The starting design was an antibody Fv set against phosphoribosylpyrophosphate synthetase from Owenweeksia hongkongensis. Every structure and binding outcome here was computed, and none was measured.

Target sequence: MDNQYGTLSEATNALQKKGYELDFTFKPEAIVCKAINKTYEPEDFHIDEFHRFEGMSNPDDMSVVYAVTTIDGNKGMLIDAYGAYSSLSQKMAQKIRMH

Starting design: VH: EVQLVESGGGLVQPGGSLRLSCEASEITLSKYYMNWVRQAPGKGLEWVSIILDTGYTYYADSVKGRFTISRDNSKNTMYLQMNSLRAEDTAVYYCARGTPFEPFDFWGQGTLVTVSS VL: QSVLTQPPSVSAAPGQKVTISCSGSSSNIGLGFPSWYQQLPGTAPKLLIYDSDDRASGIPDRFSGSKSGTSATLGITGLQTGDEADYYCGTLDVDRIQYVFGGGTKLTVL

Here is the predicted structure of the unmutated complex.
């Protein structure tokens, strides 16, 4: 998916307007939304779209926001500012890398 | 017990260079996000640089182009090469460990760098 | 100037409660996951709170964190004289991919 936004903040604002209002965080084997006290394993969510951004200081700097819909219909965003794949479980890393 | 020990601080003239070291024990540095954070005397904390477990590096704007973070895995040691030093670089420099999940969960005791004529 | 704004000082008596605020922007506090650090006099900082409201290992539950909008808050209840320290908030700025700290808050326990 091509990045049509200038910054990660601009992408997140647009995703919020599309209904991705929850905030998810990475754990090694899952994503968590604290606002609703729920944990989702890789099988329990889908990445609907994503937007990648190169860092200002280094072309290898990347940050990504993922638009996520869970199996129970919750929609939110998941931000990976450092490309944290090496700290994730194999299932989580495969889920994230496919996008 | 995990320990992070900084060394290499000292007095240096403006325009000079200095290399700081952070030696770790009881952890493998290359498995963590390793950081330098500094604190000028009587002032607050300022993040300086990070090296990821992947080897990618990021810098604060105030030090880009002058400082280089690096790691020697065989010595389990992180470095901060500081060039073109300025008076405003005077600070205690801490190394600090992090993960993608817990930033700065362990800190060394710091090493003092004084940049003065 | 600090990117994140904290009050310079707060004070309260032993046993009382205090809160310390941290104001930022959408690209840091808003989208980030704020952490809080305690620095006792003459020592290195110590992580108290990460991911907005998770306590670091060994931190008693009288320390709490929260985030709302572009602001984060550290709460301390049952104040003890040993809590007298400087407190810093920090978070990743996701647009710049740089970590930022607040200016610090000196807590005095009277």
């Amino acid at each position: 998916m091509d990045n049509q936004y200038g910054t990660l903040s601009e992408a997140t604002n647009a995703l919020q307007k599309k209904g991705y209002e929850l905030d998810f965080t990475f754990k090694p084997e899952a994503i968590v939304c604290k606002a609703i006290n729920k944990t989702y394993e890789p099988e329990d969510f889908h990445i609907d779209e994503f937007h990648r951004f190169e860092g200002m200081s280094n072309p290898d700097d990347m940050s990504v926001v993922y638009a996520v819909t869970t199996i129970d219909g919750n929609k939110g965003m998941l931000i990976d500012a450092y490309g944290a794949y090496s700290s994730l479980s194999q299932k989580m890393a495969q889920k994230i890398r496919m996008h | 017990e995990v320990q992070l020990v900084e060394s290499g601080g000292g007095l240096v003239q403006p325009g000079g260079s200095l290399r700081l070291s952070c030696e770790a024990s009881e952890i493998t540095l290359s498995k963590y996000y390793m950081n330098w954070v500094r604190q000028a005397p009587g002032k607050g904390l300022e993040w300086v640089s990070i090296i990821l477990d992947t080897g990618y590096t990021y810098y604060a704007d105030s030090v880009k182009g002058r400082f280089t973070i690096s790691r020697d895995n065989s010595k389990n040691t992180m470095y901060l090469q500081m060039n073109s030093l300025r008076a405003e670089d005077t600070a205690v420099y801490y190394c600090a460990r992090g993960t993608p999940f817990e930033p700065f969960d362990f800190w060394g005791q710091g090493t003092l760098v004084t940049v003065s004529s | 100037q600090s990117v994140l704004t904290q009050p310079p000082s707060v004070s309260a008596a032993p046993g009382q409660k205090v809160t310390i605020s941290c104001s930022g922007s959408s690209s840091n506090i808003g989208l980030g996951f704020p952490s809080w650090y305690q620095q006792l006099p003459g020592t290195a900082p110590k992580l108290l709170i990460y991911d907005s409201d998770d306590r670091a290992s060994g931190i008693p539950d009288r320390f709490s964190g929260s985030k709302s909008g572009t602001s984060a808050t550290l709460g301390i209840t049952g104040l003890q004289t040993g809590d007298e320290a400087d407190y810093y908030c920090g978070t990743l700025d996701v647009d710049r991919i740089q970590y930022v700290f607040g200016g610090g808050t000196k807590l005095t326990v009277l």

Binder residues are marked HC (heavy chain) or LC (light chain), and unmarked residues belong to the target. Numbering runs sequentially along each chain rather than following an antibody scheme.

The Fv sat across a patch of loops, strands and helix. The target's loop residue Y82 lay among HC Y33, I50, L52 and Y58 and LC L92 and I97. CDR-H3 placed HC F101 against F26, K27, P28 and S87. Aspartates in CDR-L2 paired with K27 and K34, while CDR-L1 and CDR-L3 reached the helix carrying L8, S9 and T12. Each trial mutated the best design so far, called the reference, and was compared with it.

## Trial 1: Two CDR-H2 tyrosines

HC Y56N/Y58R — predicted effect: neutral for binding. HC Y56 had rested on D60, and the smaller asparagine found no steady partner. HC R58 kept the tyrosine's packing against D61 and Y82 and added a salt bridge to D61. The gain and loss may have cancelled. The starting design remained the reference.

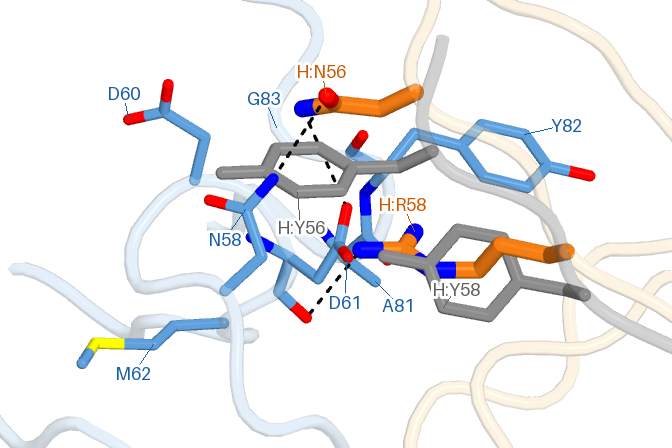
HC Y56N/Y58R near target D60, D61 and Y82, with old side chains in gray, new ones in orange and target residues in blue. Throughout, dashed lines are the polar contacts of just the one model drawn; the text follows the consensus of the predictions, so the two can differ.

## Trial 2: CDR-H3 and two light-chain loops

Under HC F101Y with LC L31A/V94F/D95S, predicted binding was far worse. No reliable pose emerged, so only the old contacts offered clues. LC L31 had covered S9, T12 and I79, a span alanine could hardly match. LC V94 had met L8, and LC D95 had hydrogen-bonded to the same helix. These changes, or the hydroxyl added to HC F101, could have been responsible.

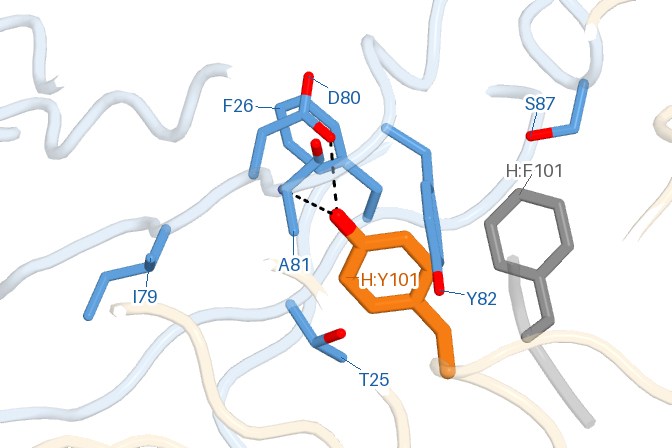
HC F101Y with target F26, I79 and S87.

## Trial 3: A pair of new tyrosines

So, the HC F101Y plus LC S27Y variant versus the reference: the variant was predicted to bind more weakly. Its placement was uncertain. HC F101 had lain against F26, K27 and P28, whereas LC S27 had only grazed S9. Both replacements needed extra room, but the contacts did not show which one mattered.

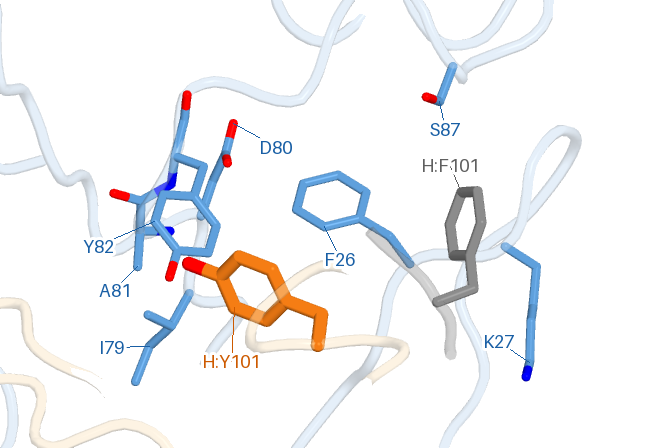
HC F101Y with target F26, K27 and S87, the variant laid onto the earlier design's pose.

## Trial 4: The CDR-H3 proline

HC P100F with LC R96V — predicted effect: unfavorable for binding. HC P100 had nestled against A84 and S87, and LC R96 had just brushed M56. The variant could not be placed with confidence. A bulky ring may have fitted poorly near the target's acidic D80, though the loss of the arginine could also have counted.

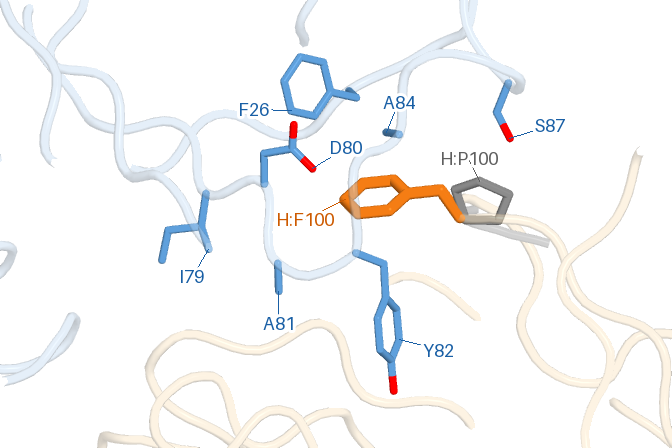
HC P100F with target D80, A84 and S87.

## Trial 5: CDR-H2, CDR-H3 and CDR-L1

Under HC Y56N/Y58R/P100K with LC F33Y, predicted binding was better, and this became the reference. Where proline had offered only packing, HC K100 ran its hydrocarbon stem along F26 and L88, formed a salt bridge with D80 and hydrogen-bonded to the A84 backbone. Neighboring HC F101 picked up L88. LC Y33 stayed on T25, and its new hydroxyl allowed a hydrogen bond to the F24 backbone.

HC N56 and R58 both met D61, the arginine again through a salt bridge. Since that pair had been neutral alone, the gain probably involved the lysine, the tyrosine or both.

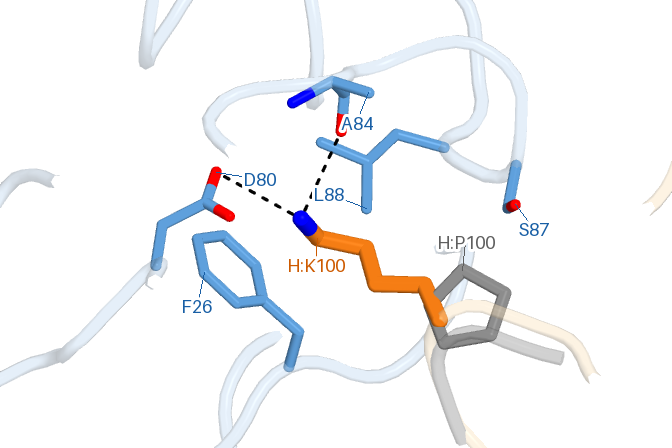
HC P100K with target F26, D80, A84 and L88.

## Trial 6: Moving a lysine between chains

So, HC L52Y/K100L with LC L31I/Y33K versus the reference: the variant was expected to bind far more weakly. It had no dependable pose. Leucine could not reproduce the bonds from HC K100 to D80 and A84, and LC Y33K removed the ring lying on T25. The other mutations reshaped side chains that had met Y82 (HC L52) and the helix and I79 (LC L31), leaving several possible causes.

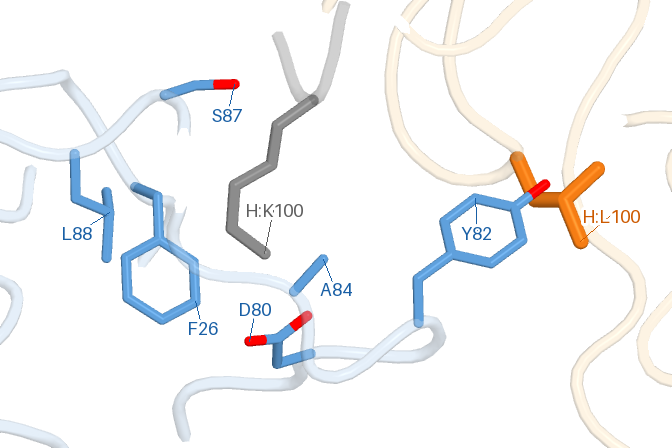
HC K100L with target F26, D80 and L88, the variant laid onto the earlier design's pose.

## Trial 7: A leucine and a glycine

HC L52I with LC G32M — predicted effect: favorable for binding. Both were carried forward. HC I52 packed against Y82 as leucine had. LC G32 had made no steady contact, but methionine reached the strand residue I79, and covering that hydrophobic side chain plausibly helped.

The surroundings shifted too. LC Y33 gained contact with D23, and HC R58 traded its D61 salt bridge for a hydrogen bond to S63. LC L31 let go of S9, and LC L92 of Y82.

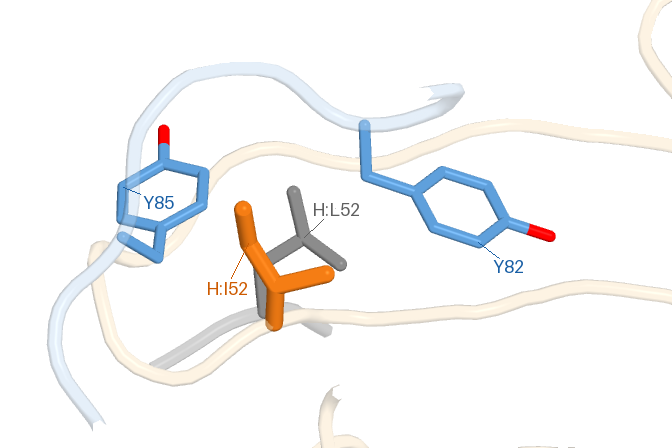
HC L52I with target Y82 and Y85.

## Trial 8: Both ends of the interface

Under HC Y33L/D53G with LC Y50Q/D95K, modelled binding was far worse. HC L33 scarcely reached Y82, HC I52 slipped off it as well, and glycine gave up the hydrogen bond from HC D53 to S86. LC Q50 lost a faint contact with K27, while LC K95 rested on S9 without the old hydrogen bond. A looser hold on the Y82 loop was a likely contributor.

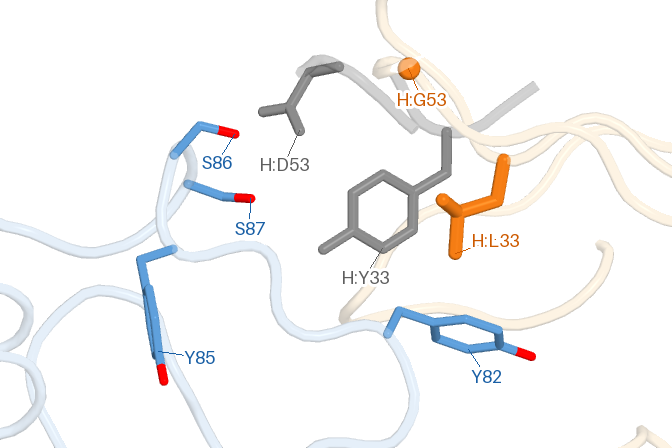
HC Y33L/D53G with target Y82, S86 and S87.

## Trial 9: Aliphatic swaps in CDR-L3

So, the LC L92V/I97L variant versus the reference: the variant was predicted to bind more tightly, and it became the new reference. LC V92 kept the contact with A81. LC L97 only skimmed L8 and S63, where isoleucine had packed against S63. Nearby, HC R58 regained its D61 salt bridge in place of a backbone hydrogen bond. The swaps may have let the arginine settle, but their own contacts did not explain the gain.

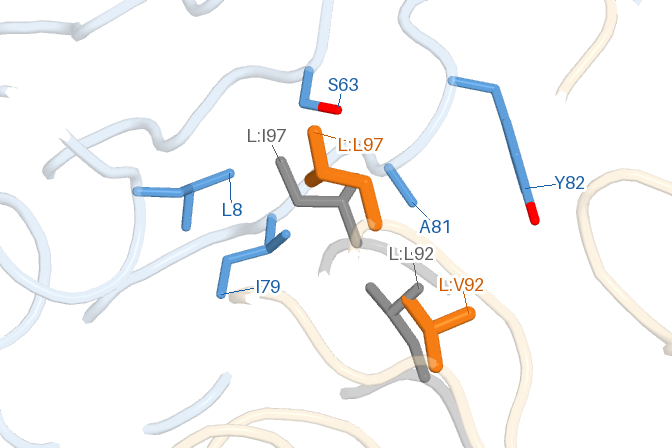
LC L92V/I97L with target L8, S63 and A81.

## Trial 10: Aromatics and lysines

HC Y33I/F101K with LC G30K/L97W — predicted effect: strongly unfavorable for binding. No convincing pose was found. The mutations took one ring away from Y82 and another from the F26 and P28 patch, where the new lysine might have been repelled by K27. They also put large side chains at LC 30 and 97, which had only lightly touched the target.

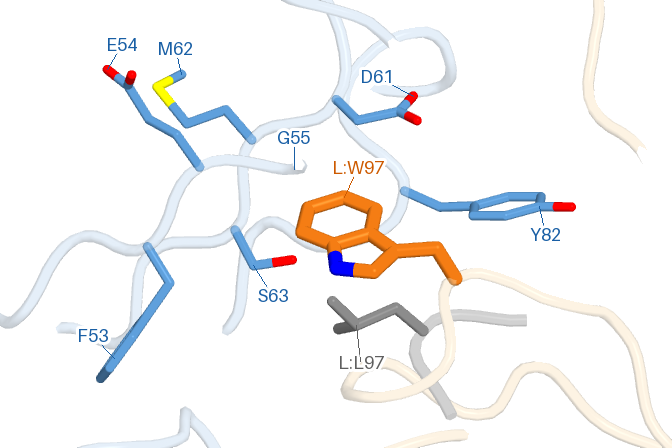
LC L97W with target D61, M62, S63 and Y82.

## Trial 11: Across the heavy-chain loops

Under HC Y33I/D53E/R58Y/F101R, predicted binding was far worse, with no trustworthy pose. The same two rings were removed, and glutamate lengthened the side chain that had bonded to S86. Restoring tyrosine at HC 58 ruled out the D61 salt bridge, although that residue had served in the starting design. The lost rings seemed the likelier cause.

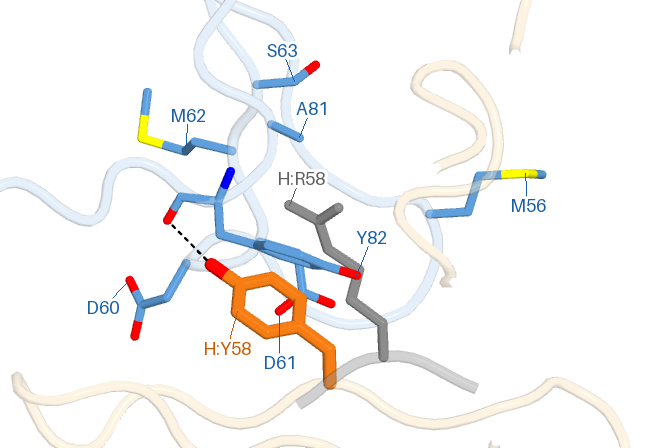
HC R58Y with target D61, S63, A81 and Y82.

## Trial 12: Two acidic residues

So, HC E102I with LC D95A versus the reference: the variant was computed to bind more tightly, and both mutations were kept. HC 102 made no steady target contact before or after. LC A95 gave up the hydrogen bond to S9, LC D51 lost its bond to the K34 backbone, and LC V92 left A81. The contacts did not account for the improvement. Shedding negative charge may have suited a surface carrying several aspartates.

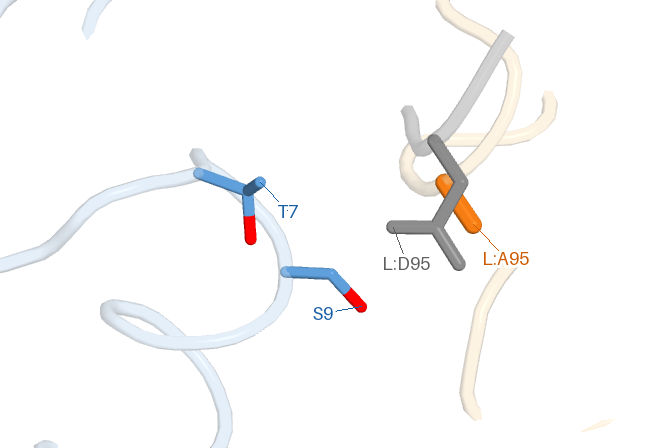
LC D95A with target T7 and S9.

## Trial 13: CDR-H1 and CDR-H3

HC Y33F/K100S — predicted effect: strongly unfavorable for binding. HC F33 still packed against Y82 and added A84. Serine at HC 100 hydrogen-bonded to S87, but lost the D80 salt bridge, the bond to A84 and the packing on F26 and L88. With the ring's contact preserved, the missing lysine was the stronger suspect.

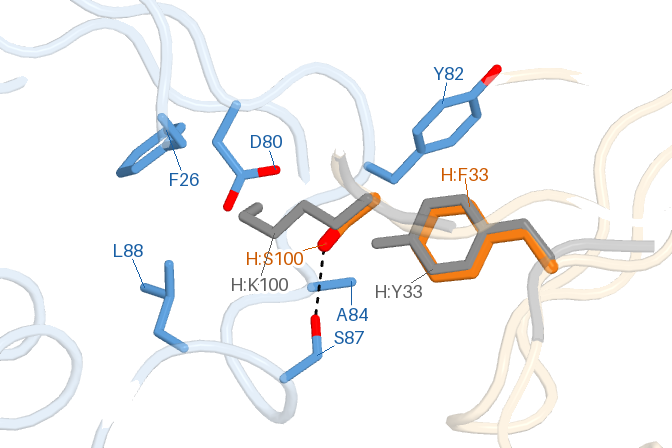
HC Y33F/K100S with target F26, D80, Y82 and L88.

## Trial 14: Neighbors in CDR-H3

Under HC T54I/K100A/F101Y with LC L31I, expected binding was far worse. HC I54 gained packing on A84, and LC I31 held on to T12 and I79. HC Y101 kept the phenylalanine's contacts and added a bond to the S87 backbone, showing that tyrosine could fit there. HC A100, however, made no steady contact, which again suggested that the lysine was hard to replace.

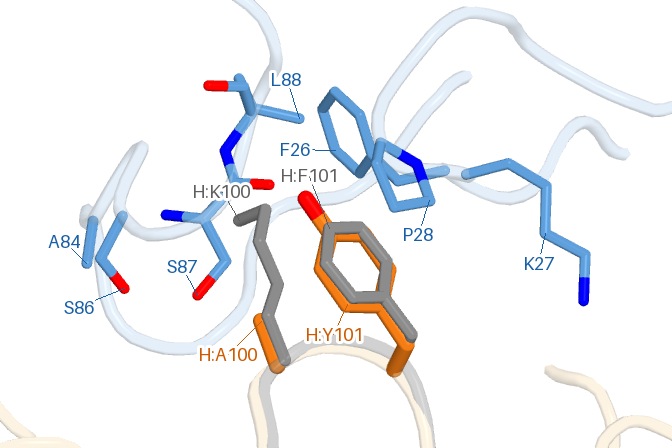
HC K100A/F101Y with target F26, K27, A84, S87 and L88.

## Trial 15: An arginine and an alanine

So, HC R58S with LC A95L versus the reference: the variant was predicted to bind far more weakly. HC R58 had packed against D61 and Y82, paired with the D61 charge and bonded to the M62 and A81 backbones. Serine managed only a glancing touch on Y82, and HC Y33 lost its packing there too. LC L95 brushed S9 just as alanine had, so the shortened arginine probably drove the loss.

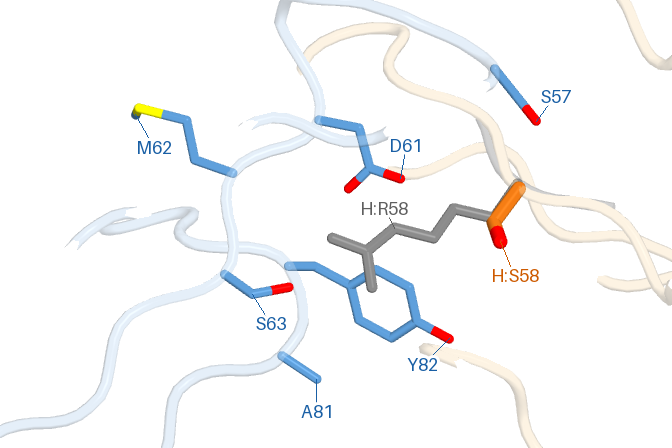
HC R58S with target D61, M62, A81 and Y82.

## Trial 16: Charges around CDR-L2

HC T57R/F101K with LC D51Q/D53Y — predicted effect: strongly unfavorable for binding. The pose was unresolved. LC D51 and D53 had formed salt bridges with K27 and K34 respectively, which neutral replacements could not do. HC F101K brought positive charge toward the same basic patch, while HC T57 had been only marginally involved. A charge mismatch was plausible, though not isolated.

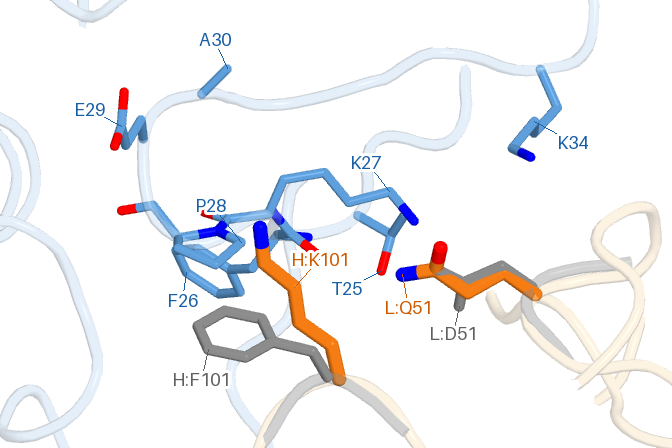
HC F101K and LC D51Q with target F26, K27 and K34, the variant laid onto the earlier design's pose.

## Trial 17: Aromatic substitutions in both chains

Under HC I50T/K100F with LC Y33F/D51W, predicted binding was far worse, and the variant had no reliable placement. The new rings could not supply the salt bridges from HC K100 to D80 and LC D51 to K27, or the hydrogen bonds from LC Y33 to the D23 and K34 backbones. HC I50T also put a smaller, polar residue beside Y82. Any of these could have contributed.

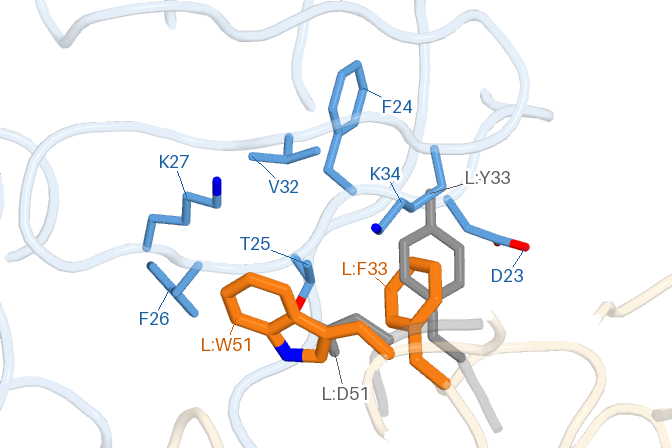
LC Y33F/D51W with target D23, T25, K27 and K34.

## The resulting design

The best design came from trial 12 and carried HC L52I/Y56N/Y58R/P100K/E102I with LC G32M/F33Y/L92V/D95A/I97L. Its predicted binding was far better than that of the start, and its interface was modelled with confidence.

Final design: VH: EVQLVESGGGLVQPGGSLRLSCEASEITLSKYYMNWVRQAPGKGLEWVSIIIDTGNTRYADSVKGRFTISRDNSKNTMYLQMNSLRAEDTAVYYCARGTKFIPFDFWGQGTLVTVSS VL: QSVLTQPPSVSAAPGQKVTISCSGSSSNIGLMYPSWYQQLPGTAPKLLIYDSDDRASGIPDRFSGSKSGTSATLGITGLQTGDEADYYCGTVDVARLQYVFGGGTKLTVL

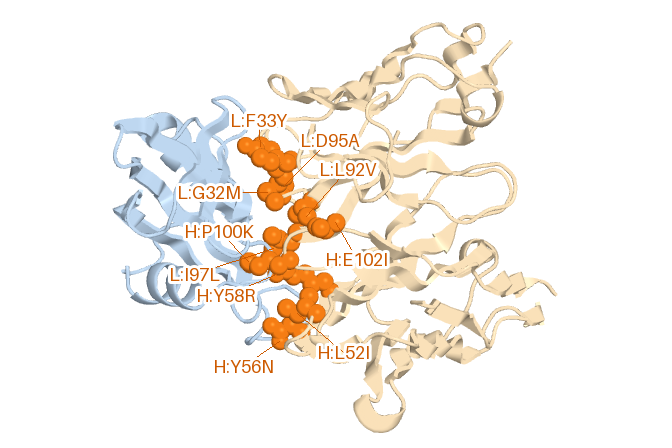
The whole final complex, with the target in pale blue, the binder in pale orange and side chains that differ from the start as orange spheres.

## What the predictions favored

Because mutations came in groups, these preferences are inferences. The predictions favored long, positive side chains facing the target's acidic residues: lysine at HC 100 for D80 and arginine at HC 58 for D61. Both combined a salt bridge with packing and backbone hydrogen bonds. The basic K27 and K34 called for the opposite charge, supplied by aspartates at LC 51, 53 and 54.

Hydrophobic contacts carried much of the rest. The favored arrangement surrounded Y82 with a ring at HC 33 and isoleucines at HC 50 and 52, with HC D53 bonding to nearby S86. HC F101 covered F26, P28 and L88, and LC L31, M32 and V94 covered I79. Tyrosine at LC 33 both packed on T25 and bonded to the target backbone. Acids at HC 102 and LC 95 appeared dispensable.

The changes to avoid, by these predictions, were small or hydrophobic replacements for HC K100, a short side chain at HC 58, an aliphatic residue at HC 33, positive charge at HC 101 and loss of the CDR-L2 acids.